Biochemist: The target is a winged helix-turn-helix transcriptional regulator from Pseudomonadota.

Target sequence: MKAIAHPLRLKILCVLGEDQVSVQEIVEAVGTSQSNISQHLAILRDKGILSARKDANRVFYRVSDRRTLRLILLMREVFCGIPAPT

Starting nanobody, numbered sequentially like the target: QVQLVESGGGLVQAGGSLRLSCAASGFSVSTGTMYWYRQAPGKEREWVAAIYSRLELTEYADSVKGRFTISRDNAKNTVYLQMNSLKPEDTAVYYCYVFHLKSYWGQGTQVTVSA

Computed backbone of the complex, before any changes:
């Protein structure tokens, strides 16, 4: 849980949701350096929150399993400014 | 580029049924999250239903539980809202919505339920 309390990591999770998204797309959506994004992605992967997949020259990330995804989608709806259920 | 197009709205008497469709392009309904919202005259847009593809889960606002069903057809890349036992207070413009890197809204379809 502490791994997702960081502002940039929360933004990354907001961008991902249920999607599988390339590092370049995450960088464009969040609006900081690729180096900074890659560091936070590595932290989330090492904590088991995200998984990575290579496809040709691109690396894609997504939330790793269904239980973790459920927690993140609830957080996304509450904290990410998506017009949210409640 | 994500595009969402709603259809299926119309005029129906209270107690009737309608099925709304949201055809998506540039976004896969099989792997993402889709929402229905509605906006009645003079009110703010409110959430109605969600379908979470990877979770295989649906959620509904309390005001529509048991009457509305959200579903999807992956082959047509389309999400549906089956609305049964319609009431005059269901009268609104209905929108589908997705967040895929940013927010995308459909143009809306009018549903009018007469007493």
């Amino acid at each position: 849980m502490k791994a997702i309390a960081h502002p940039l990591r929360l933004k990354i999770l907001c961008v991902l949701g249920e999607d599988q998204v390339s590092v370049q797309e995450i960088v464009e959506a969040v609006g900081t350096s690729q180096s900074n994004i890659s560091q936070h992605l590595a932290i989330l992967r090492d904590k088991g929150i995200l998984s990575a997949r290579k496809d040709a020259n691109r690396v894609f990330y997504r939330v790793s399993d269904r239980r973790t995804l459920r927690l993140i989608l609830l957080m996304r709806e509450v904290f990410c400014g998506i017009p949210a259920p409640t | 580029q994500v595009q969402l197009v709603e259809s299926g709205g119309g005029l129906v008497q209270a107690g009737g049924s309608l099925r709304l469709s949201c055809a998506a392009s540039g976004f896969s309904v099989s792997t993402g999250t889709m929402y229905w919202y509605r906006q009645a005259p003079g009110k703010e847009r409110e959430w109605v239903a969600a379908i979470y593809s990877r979770l295989e889960l649906t959620e509904y606002a309390d005001s529509v539980k048991g009457r509305f069903t959200i579903s999807r057809d992956n082959a047509k890349n389309t999400v549906y809202l089956q609305m049964n036992s319609l009431k005059p207070e269901d009268t609104a413009v209905y929108y589908c919505y997705v967040f895929h890197l940013k927010s995308y809204w459909g143009q809306g379809t009018q549903v009018t339920v007469s007493a």

Structural biologist: All the structures are computed, and every effect comes from comparing predicted interfaces rather than from measurement.

Biochemist: Would E56→Y + H100→R tighten or loosen the grip on the target?

Structural biologist: Neither, by prediction, so the starting design remains the incumbent. In CDR3, R100 replaces histidine's hydrogen bond to target D19 with salt bridges to D19 and E25. But Y56 in CDR2 finds no lasting partner, and binder Y97 and W105 lose target P83, which may offset the charge pairing.

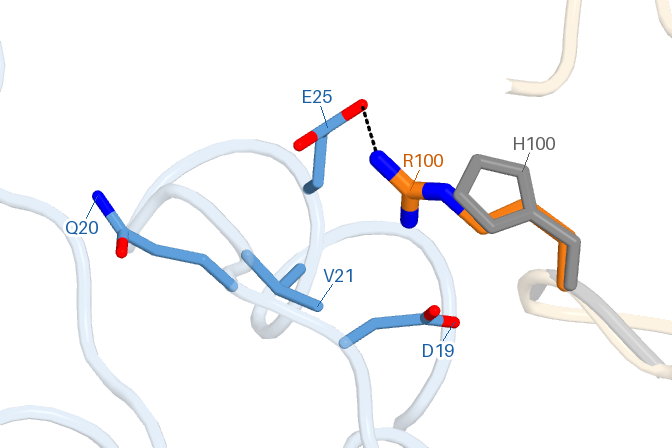
H100→R near target D19, V21 and E25; close-ups show old side chains in gray, new ones in orange and target residues in blue. These views use one predicted model apiece and draw its polar contacts as dashes; some don't hold up in repeat predictions, and the text doesn't count them.

Biochemist: Does L55→Y + E56→Q, both in CDR2, improve affinity?

Structural biologist: No, predicted affinity is steady, and the incumbent stays. L55 lies against target L69, R70 and L73, whereas tyrosine leans on E18 and R66; Q56 makes no stable contact. Binder E59 gains a salt bridge to target R66 while S53 and R54 lose backbone hydrogen bonds, apparently an even trade.

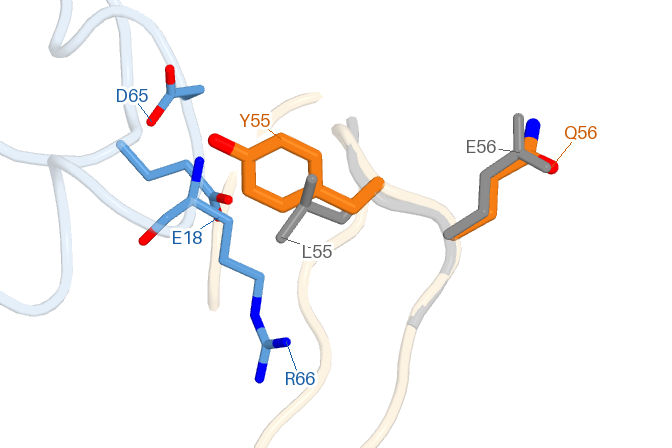
L55→Y + E56→Q near target E18 and R66, with the old binder laid onto the new pose.

Biochemist: True or false: G32→Y + Y52→H would outperform the incumbent.

Structural biologist: False, it is predicted to underperform, with no reliable placement on the target. CDR2's Y52 rests on target L73 and hydrogen-bonds to E77, which the shorter histidine may not manage. Alternatively, a bulky ring at CDR1 position 32 could crowd target E18 and D19.

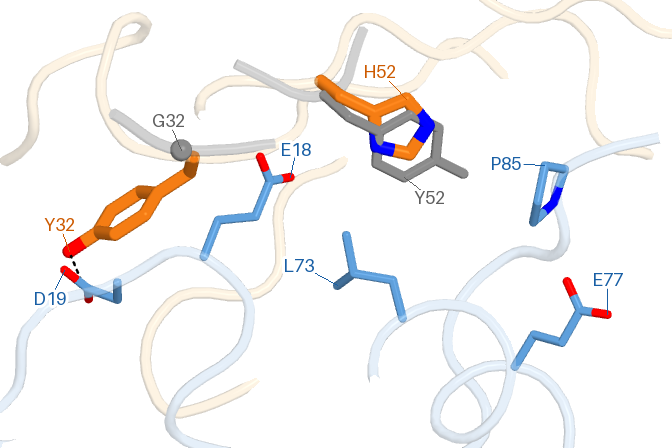
G32→Y + Y52→H with target E18, D19, L73 and E77.

Biochemist: Would Y52→R + R54→I tighten or loosen the hold?

Structural biologist: Loosen it, the model suggests, and the docking becomes uncertain. Despite sitting near the target's positive R62, CDR2's R54 packs against E18, R62 and L69 and hydrogen-bonds to the V63 backbone. Isoleucine's side chain cannot make that bond, and position 52 loses its ring too, so either could be responsible.

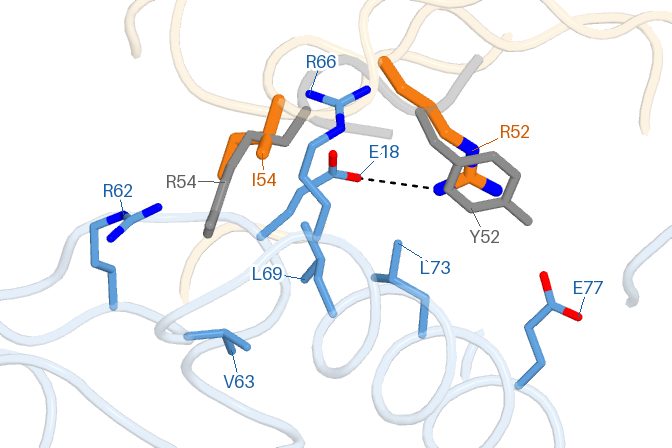
Y52→R + R54→I with target E18, R62, V63, L69, L73 and E77.

Biochemist: Is affinity any higher with G32→I + H100→K?

Structural biologist: Yes, predicted affinity improves, and this becomes the incumbent. Where glycine only grazes the target loop, I32 packs against D19. Positively charged K100 turns the hydrogen bond to that aspartate into a salt bridge, and binder S53 adds a hydrogen bond to target E18. The two substitutions' contributions cannot be separated.

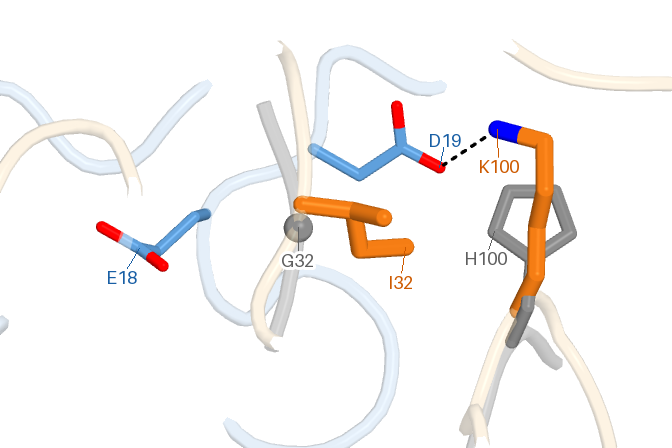
G32→I + H100→K beside target E18 and D19.

Biochemist: True or false: T31→R + Y52→I would beat the new incumbent.

Structural biologist: False, it is expected to fall short. R31 in CDR1 merely brushes target E18, forming no salt bridge, and I52 keeps tyrosine's contact with target L74 but not L73. The nanobody settles differently, gaining contacts through Y35 and R45 while I32 and S53 let go of the target's acidic loop.

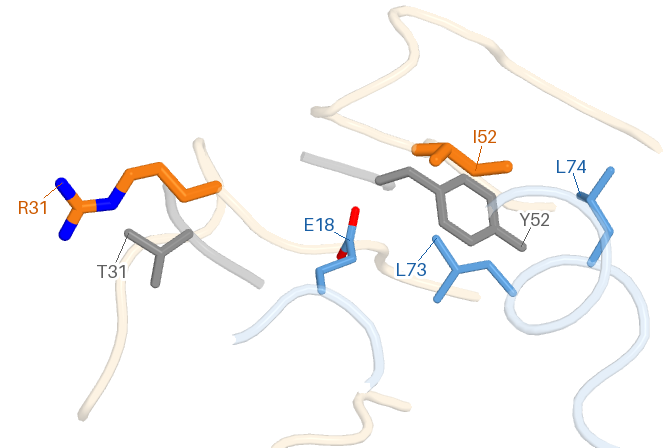
T31→R + Y52→I with target E18, L73 and L74.

Biochemist: Would L55→F + K100→D strengthen or weaken the grip?

Structural biologist: Weaken it greatly, by prediction, leaving no trustworthy binding arrangement. Aspartate replaces lysine's salt bridge partner for target D19 with a like charge, so repulsion is plausible. Phenylalanine may also fit leucine's site on target L69, R70 and L73 poorly, though the earlier tyrosine variant tolerates a ring there.

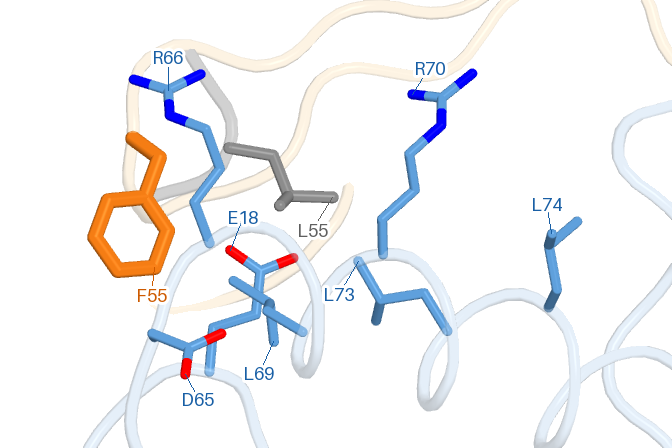
L55→F with target E18, R66, L69, R70 and L73.

Biochemist: Does S30→D + S103→E, in CDR1 and CDR3, raise affinity?

Structural biologist: Yes, computed affinity rises, and both carry forward. Neither position touches the target consistently, before or after, so their contacts don't explain it. Elsewhere, binder Y35 now packs against target I82 and P83 and hydrogen-bonds to the P83 backbone, which suggests an indirect effect.

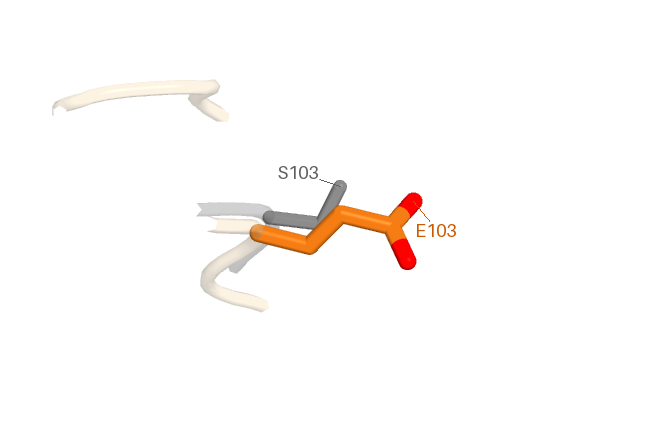
S103→E, with no target residue close enough to be drawn.

Biochemist: True or false: Y52→F + R54→W would bind better than this incumbent.

Structural biologist: False, it is predicted to do much worse and cannot be docked convincingly. Y52 now nestles among target E18, L73, A84 and P85, and phenylalanine removes only its hydroxyl. Tryptophan swaps the flexible arginine that reaches target V63 for a broad, rigid ring. Either change might disrupt CDR2's fit.

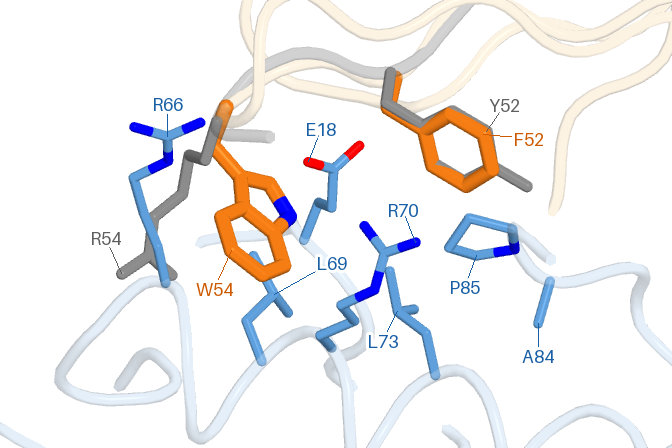
Y52→F + R54→W near target E18, L69, L73, A84 and P85, with the variant laid onto the earlier pose.

Biochemist: Would S53→N + L55→I, both in CDR2, tighten or loosen things?

Structural biologist: Loosen them sharply, in the model. N53 keeps serine's backbone hydrogen bond to target E18 but loses the side-chain one. I55 touches only target R70, giving up leucine's packing on R66, L69, L73 and P85 and its backbone bonds. Shape may matter here as much as hydrophobicity.

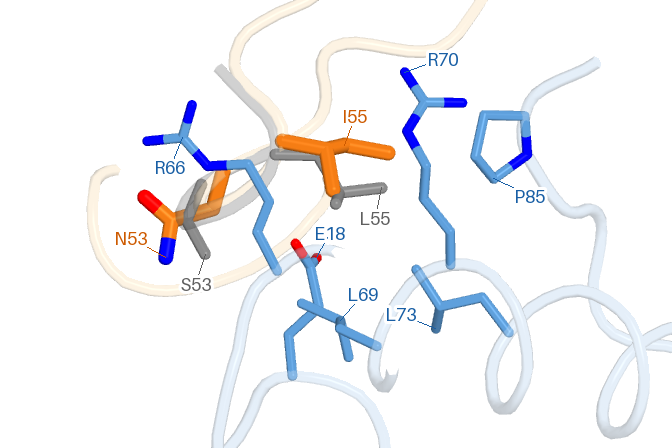
S53→N + L55→I with target E18, R66, L69, R70, L73 and P85.

Biochemist: Does affinity improve with T31→V + I32→L in CDR1?

Structural biologist: No, predicted affinity drops steeply. V31 skims target E18 much as threonine does, and L32 still rests on D19, so local contacts explain little. However, binder Y52, S53 and L55 each lose an interaction with target E18, as though small CDR1 changes unsettle the neighbouring loop.

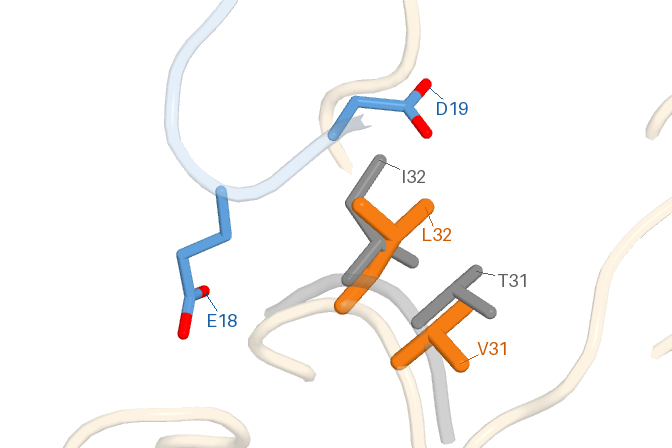
T31→V + I32→L beside target E18 and D19.

Biochemist: True or false: F99→I + L101→N, in CDR3, would outdo the incumbent.

Structural biologist: False, it is modelled as weaker. F99 spans target V15 and I82, while the smaller isoleucine retains only I82. L101 covers target V21, E25 and A29, a patch that polar asparagine hardly reaches. New hydrogen bonds from binder Y35 and Y52 apparently cannot repay the lost packing.

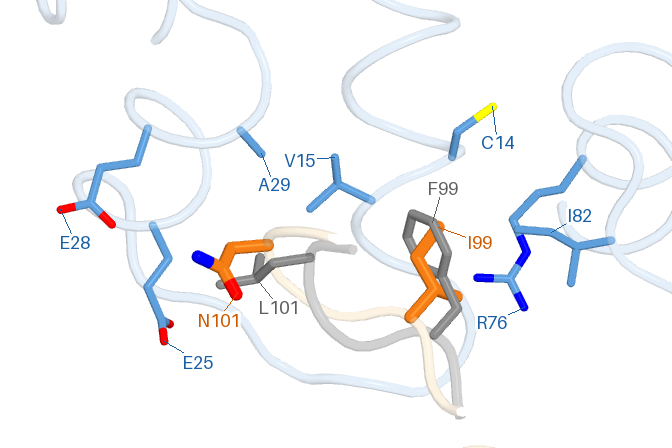
F99→I + L101→N with target V15, E25, A29 and I82.

Biochemist: Would E59→G + L101→N firm up or slacken the grip?

Structural biologist: Slacken it, according to the prediction. CDR2's E59 lies against target P85 and hydrogen-bonds to both the backbone and side chain of T86; glycine keeps none of this. N101 again makes only glancing contact, and binder F99 slips off target V15. Both edges of the interface thin out.

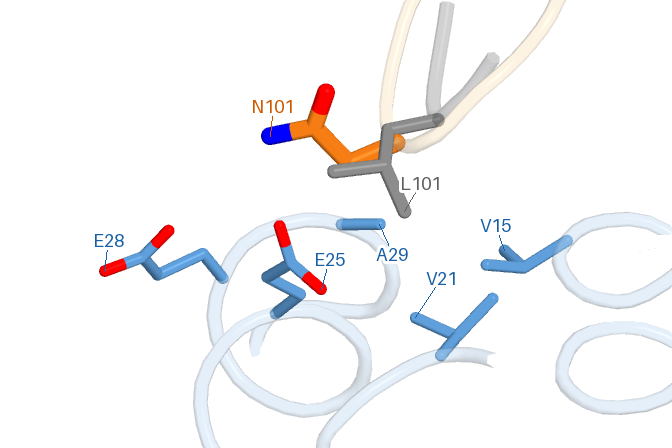
L101→N with target V15, V21, E25 and A29.

Biochemist: Does Y52→L + F99→L improve affinity?

Structural biologist: No, expected affinity falls a long way, and no dependable complex emerges. Two aromatic rings go at once, one against target L73, A84 and P85, the other between V15 and I82. Leucine is hydrophobic too, but presumably lacks the reach or flat face for one or both sites.

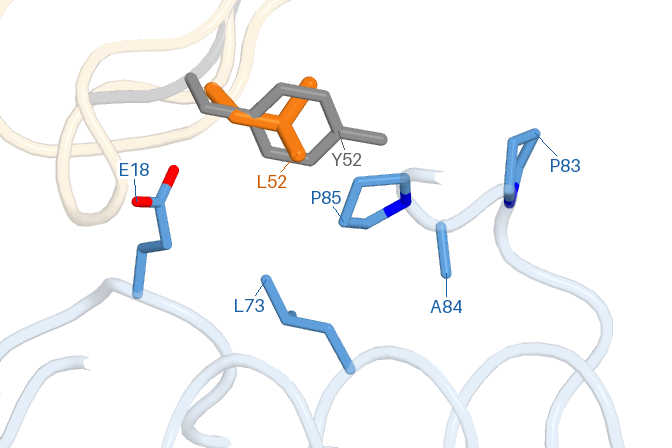
Y52→L near target L73, A84 and P85, with the variant laid onto the earlier pose.

Biochemist: True or false: S53→P + L101→N would surpass the incumbent.

Structural biologist: False, it is predicted to trail badly. Proline has neither a backbone NH nor a hydroxyl, so P53 touches target E18 without either of serine's hydrogen bonds. N101 just grazes target A29. Every variant carrying N101 loses ground, which casts suspicion on it, although it never appears alone.

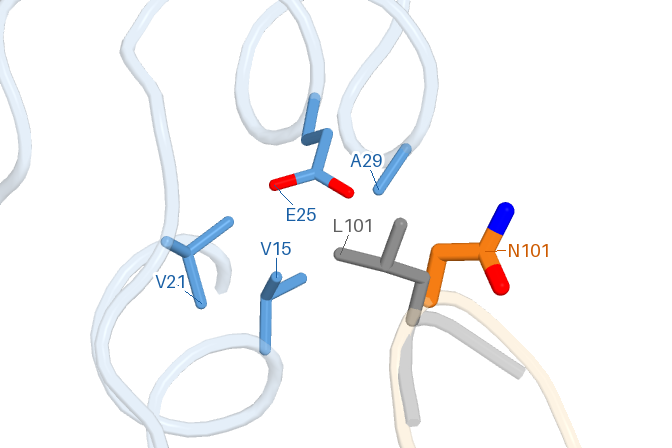
L101→N with target V15, V21, E25 and A29.

Biochemist: Would Y35→F + E56→I tighten or loosen the binding?

Structural biologist: Likely neither, by prediction, and the incumbent stands. In CDR1, F35 loses tyrosine's hydrogen bond to the target P83 backbone but keeps the packing on I82 and P83, so the ring seems to be the useful part. I56, like glutamate, stays at the fringe of target R66.

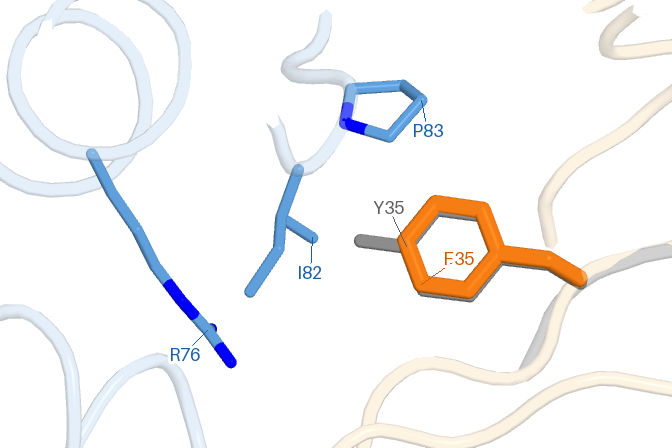
Y35→F with target R76, I82 and P83.

Biochemist: Is affinity better with T33→N + Y35→F?

Structural biologist: Yes, predicted affinity improves, giving a new incumbent. CDR1's T33 hydrogen-bonds to target E18; asparagine keeps that interaction and adds packing and a backbone hydrogen bond. F35 holds target I82 and P83, while binder Y52 leaves E18 and L73 to bond with the P83 backbone. Since Y35→F also appears in a tie, N33 is the likelier contributor, though it isn't isolated.

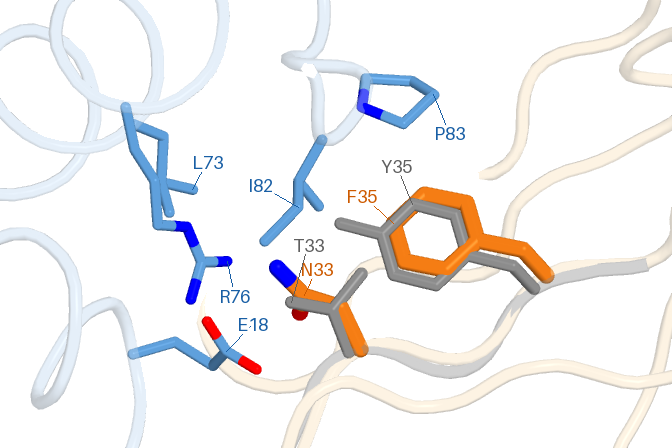
T33→N + Y35→F with target E18, I82 and P83.

Biochemist: True or false: N33→F + Y97→H would outperform that design.

Structural biologist: False, it is computed to be far weaker, with no credible docking. Phenylalanine puts a large nonpolar ring where asparagine's amide bonds to target E18. CDR3's Y97 has only marginal contact with target I82, making position 33 the more obvious suspect, but histidine could also disturb the nanobody itself.

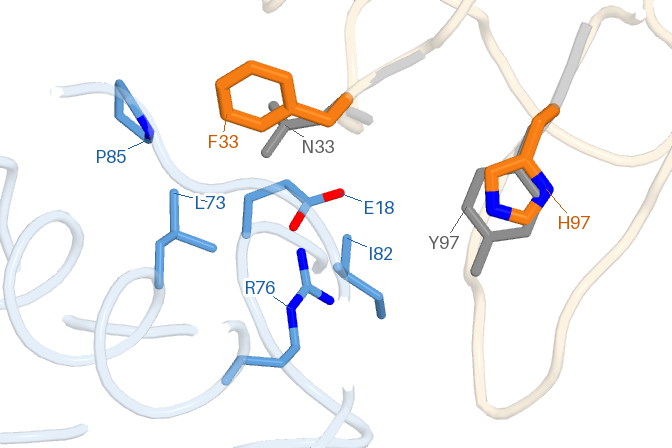
N33→F + Y97→H near target E18 and I82, with the variant laid onto the earlier pose.

Biochemist: Would T31→H + F35→Y tighten or loosen the grip?

Structural biologist: Neither, the prediction says, so the incumbent stays. H31 is peripheral to target E18, and Y35 covers target I82 and P83 just as phenylalanine does, again suggesting that the hydroxyl matters little. Binder I32 loses its packing on target D19 without an evident net cost.

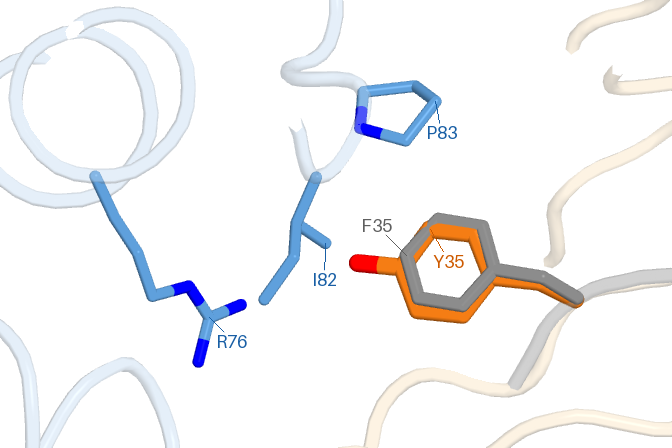
F35→Y with target R76, I82 and P83.

Biochemist: Which design comes out best overall?

Structural biologist: The one carrying S30→D + G32→I + T33→N + Y35→F + H100→K + S103→E. It is predicted to bind far better than the start, with a confidently modelled interface.

Its sequence: QVQLVESGGGLVQAGGSLRLSCAASGFSVDTINMFWYRQAPGKEREWVAAIYSRLELTEYADSVKGRFTISRDNAKNTVYLQMNSLKPEDTAVYYCYVFKLKEYWGQGTQVTVSA

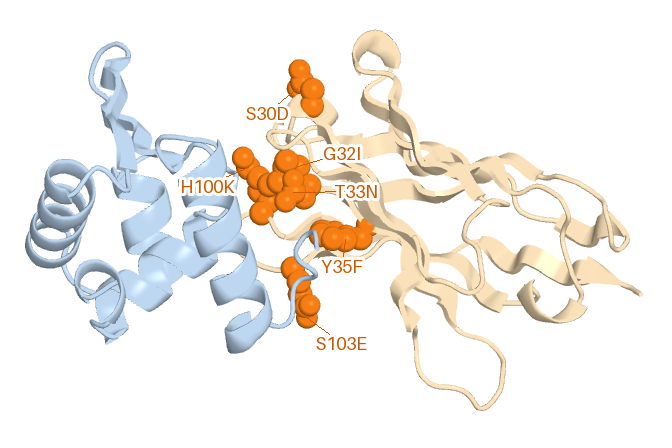
The whole final complex, target pale blue and binder pale orange, with side chains that differ from the start as orange spheres.

Biochemist: What does this target want from a binder?

Structural biologist: The predictions favor close engagement of its acidic loop, E18 and D19: isoleucine at binder position 32, a small hydrogen-bonding amide at 33 and a positive charge at 100. Serine is preferred at 53, although its bonds to E18 are not evident in the final model.

They also favor aromatic rings at binder positions 35, 52 and 99, with framework W47, against the target's I82 to P85 stretch and V15. Binder R54 reaches the target's strand at V63, L55 fits the helix around L69 and R70, E59 bonds to T86, and L101 covers V21, E25 and A29. Position 56 seems tolerant.

Substitutions come in pairs, so individual blame is tentative, but the predictions argue against replacing binder Y52 or R54, an acid at 100, a bulky ring at 33, asparagine at 101, and assuming that leucine and isoleucine are interchangeable at 32 or 55.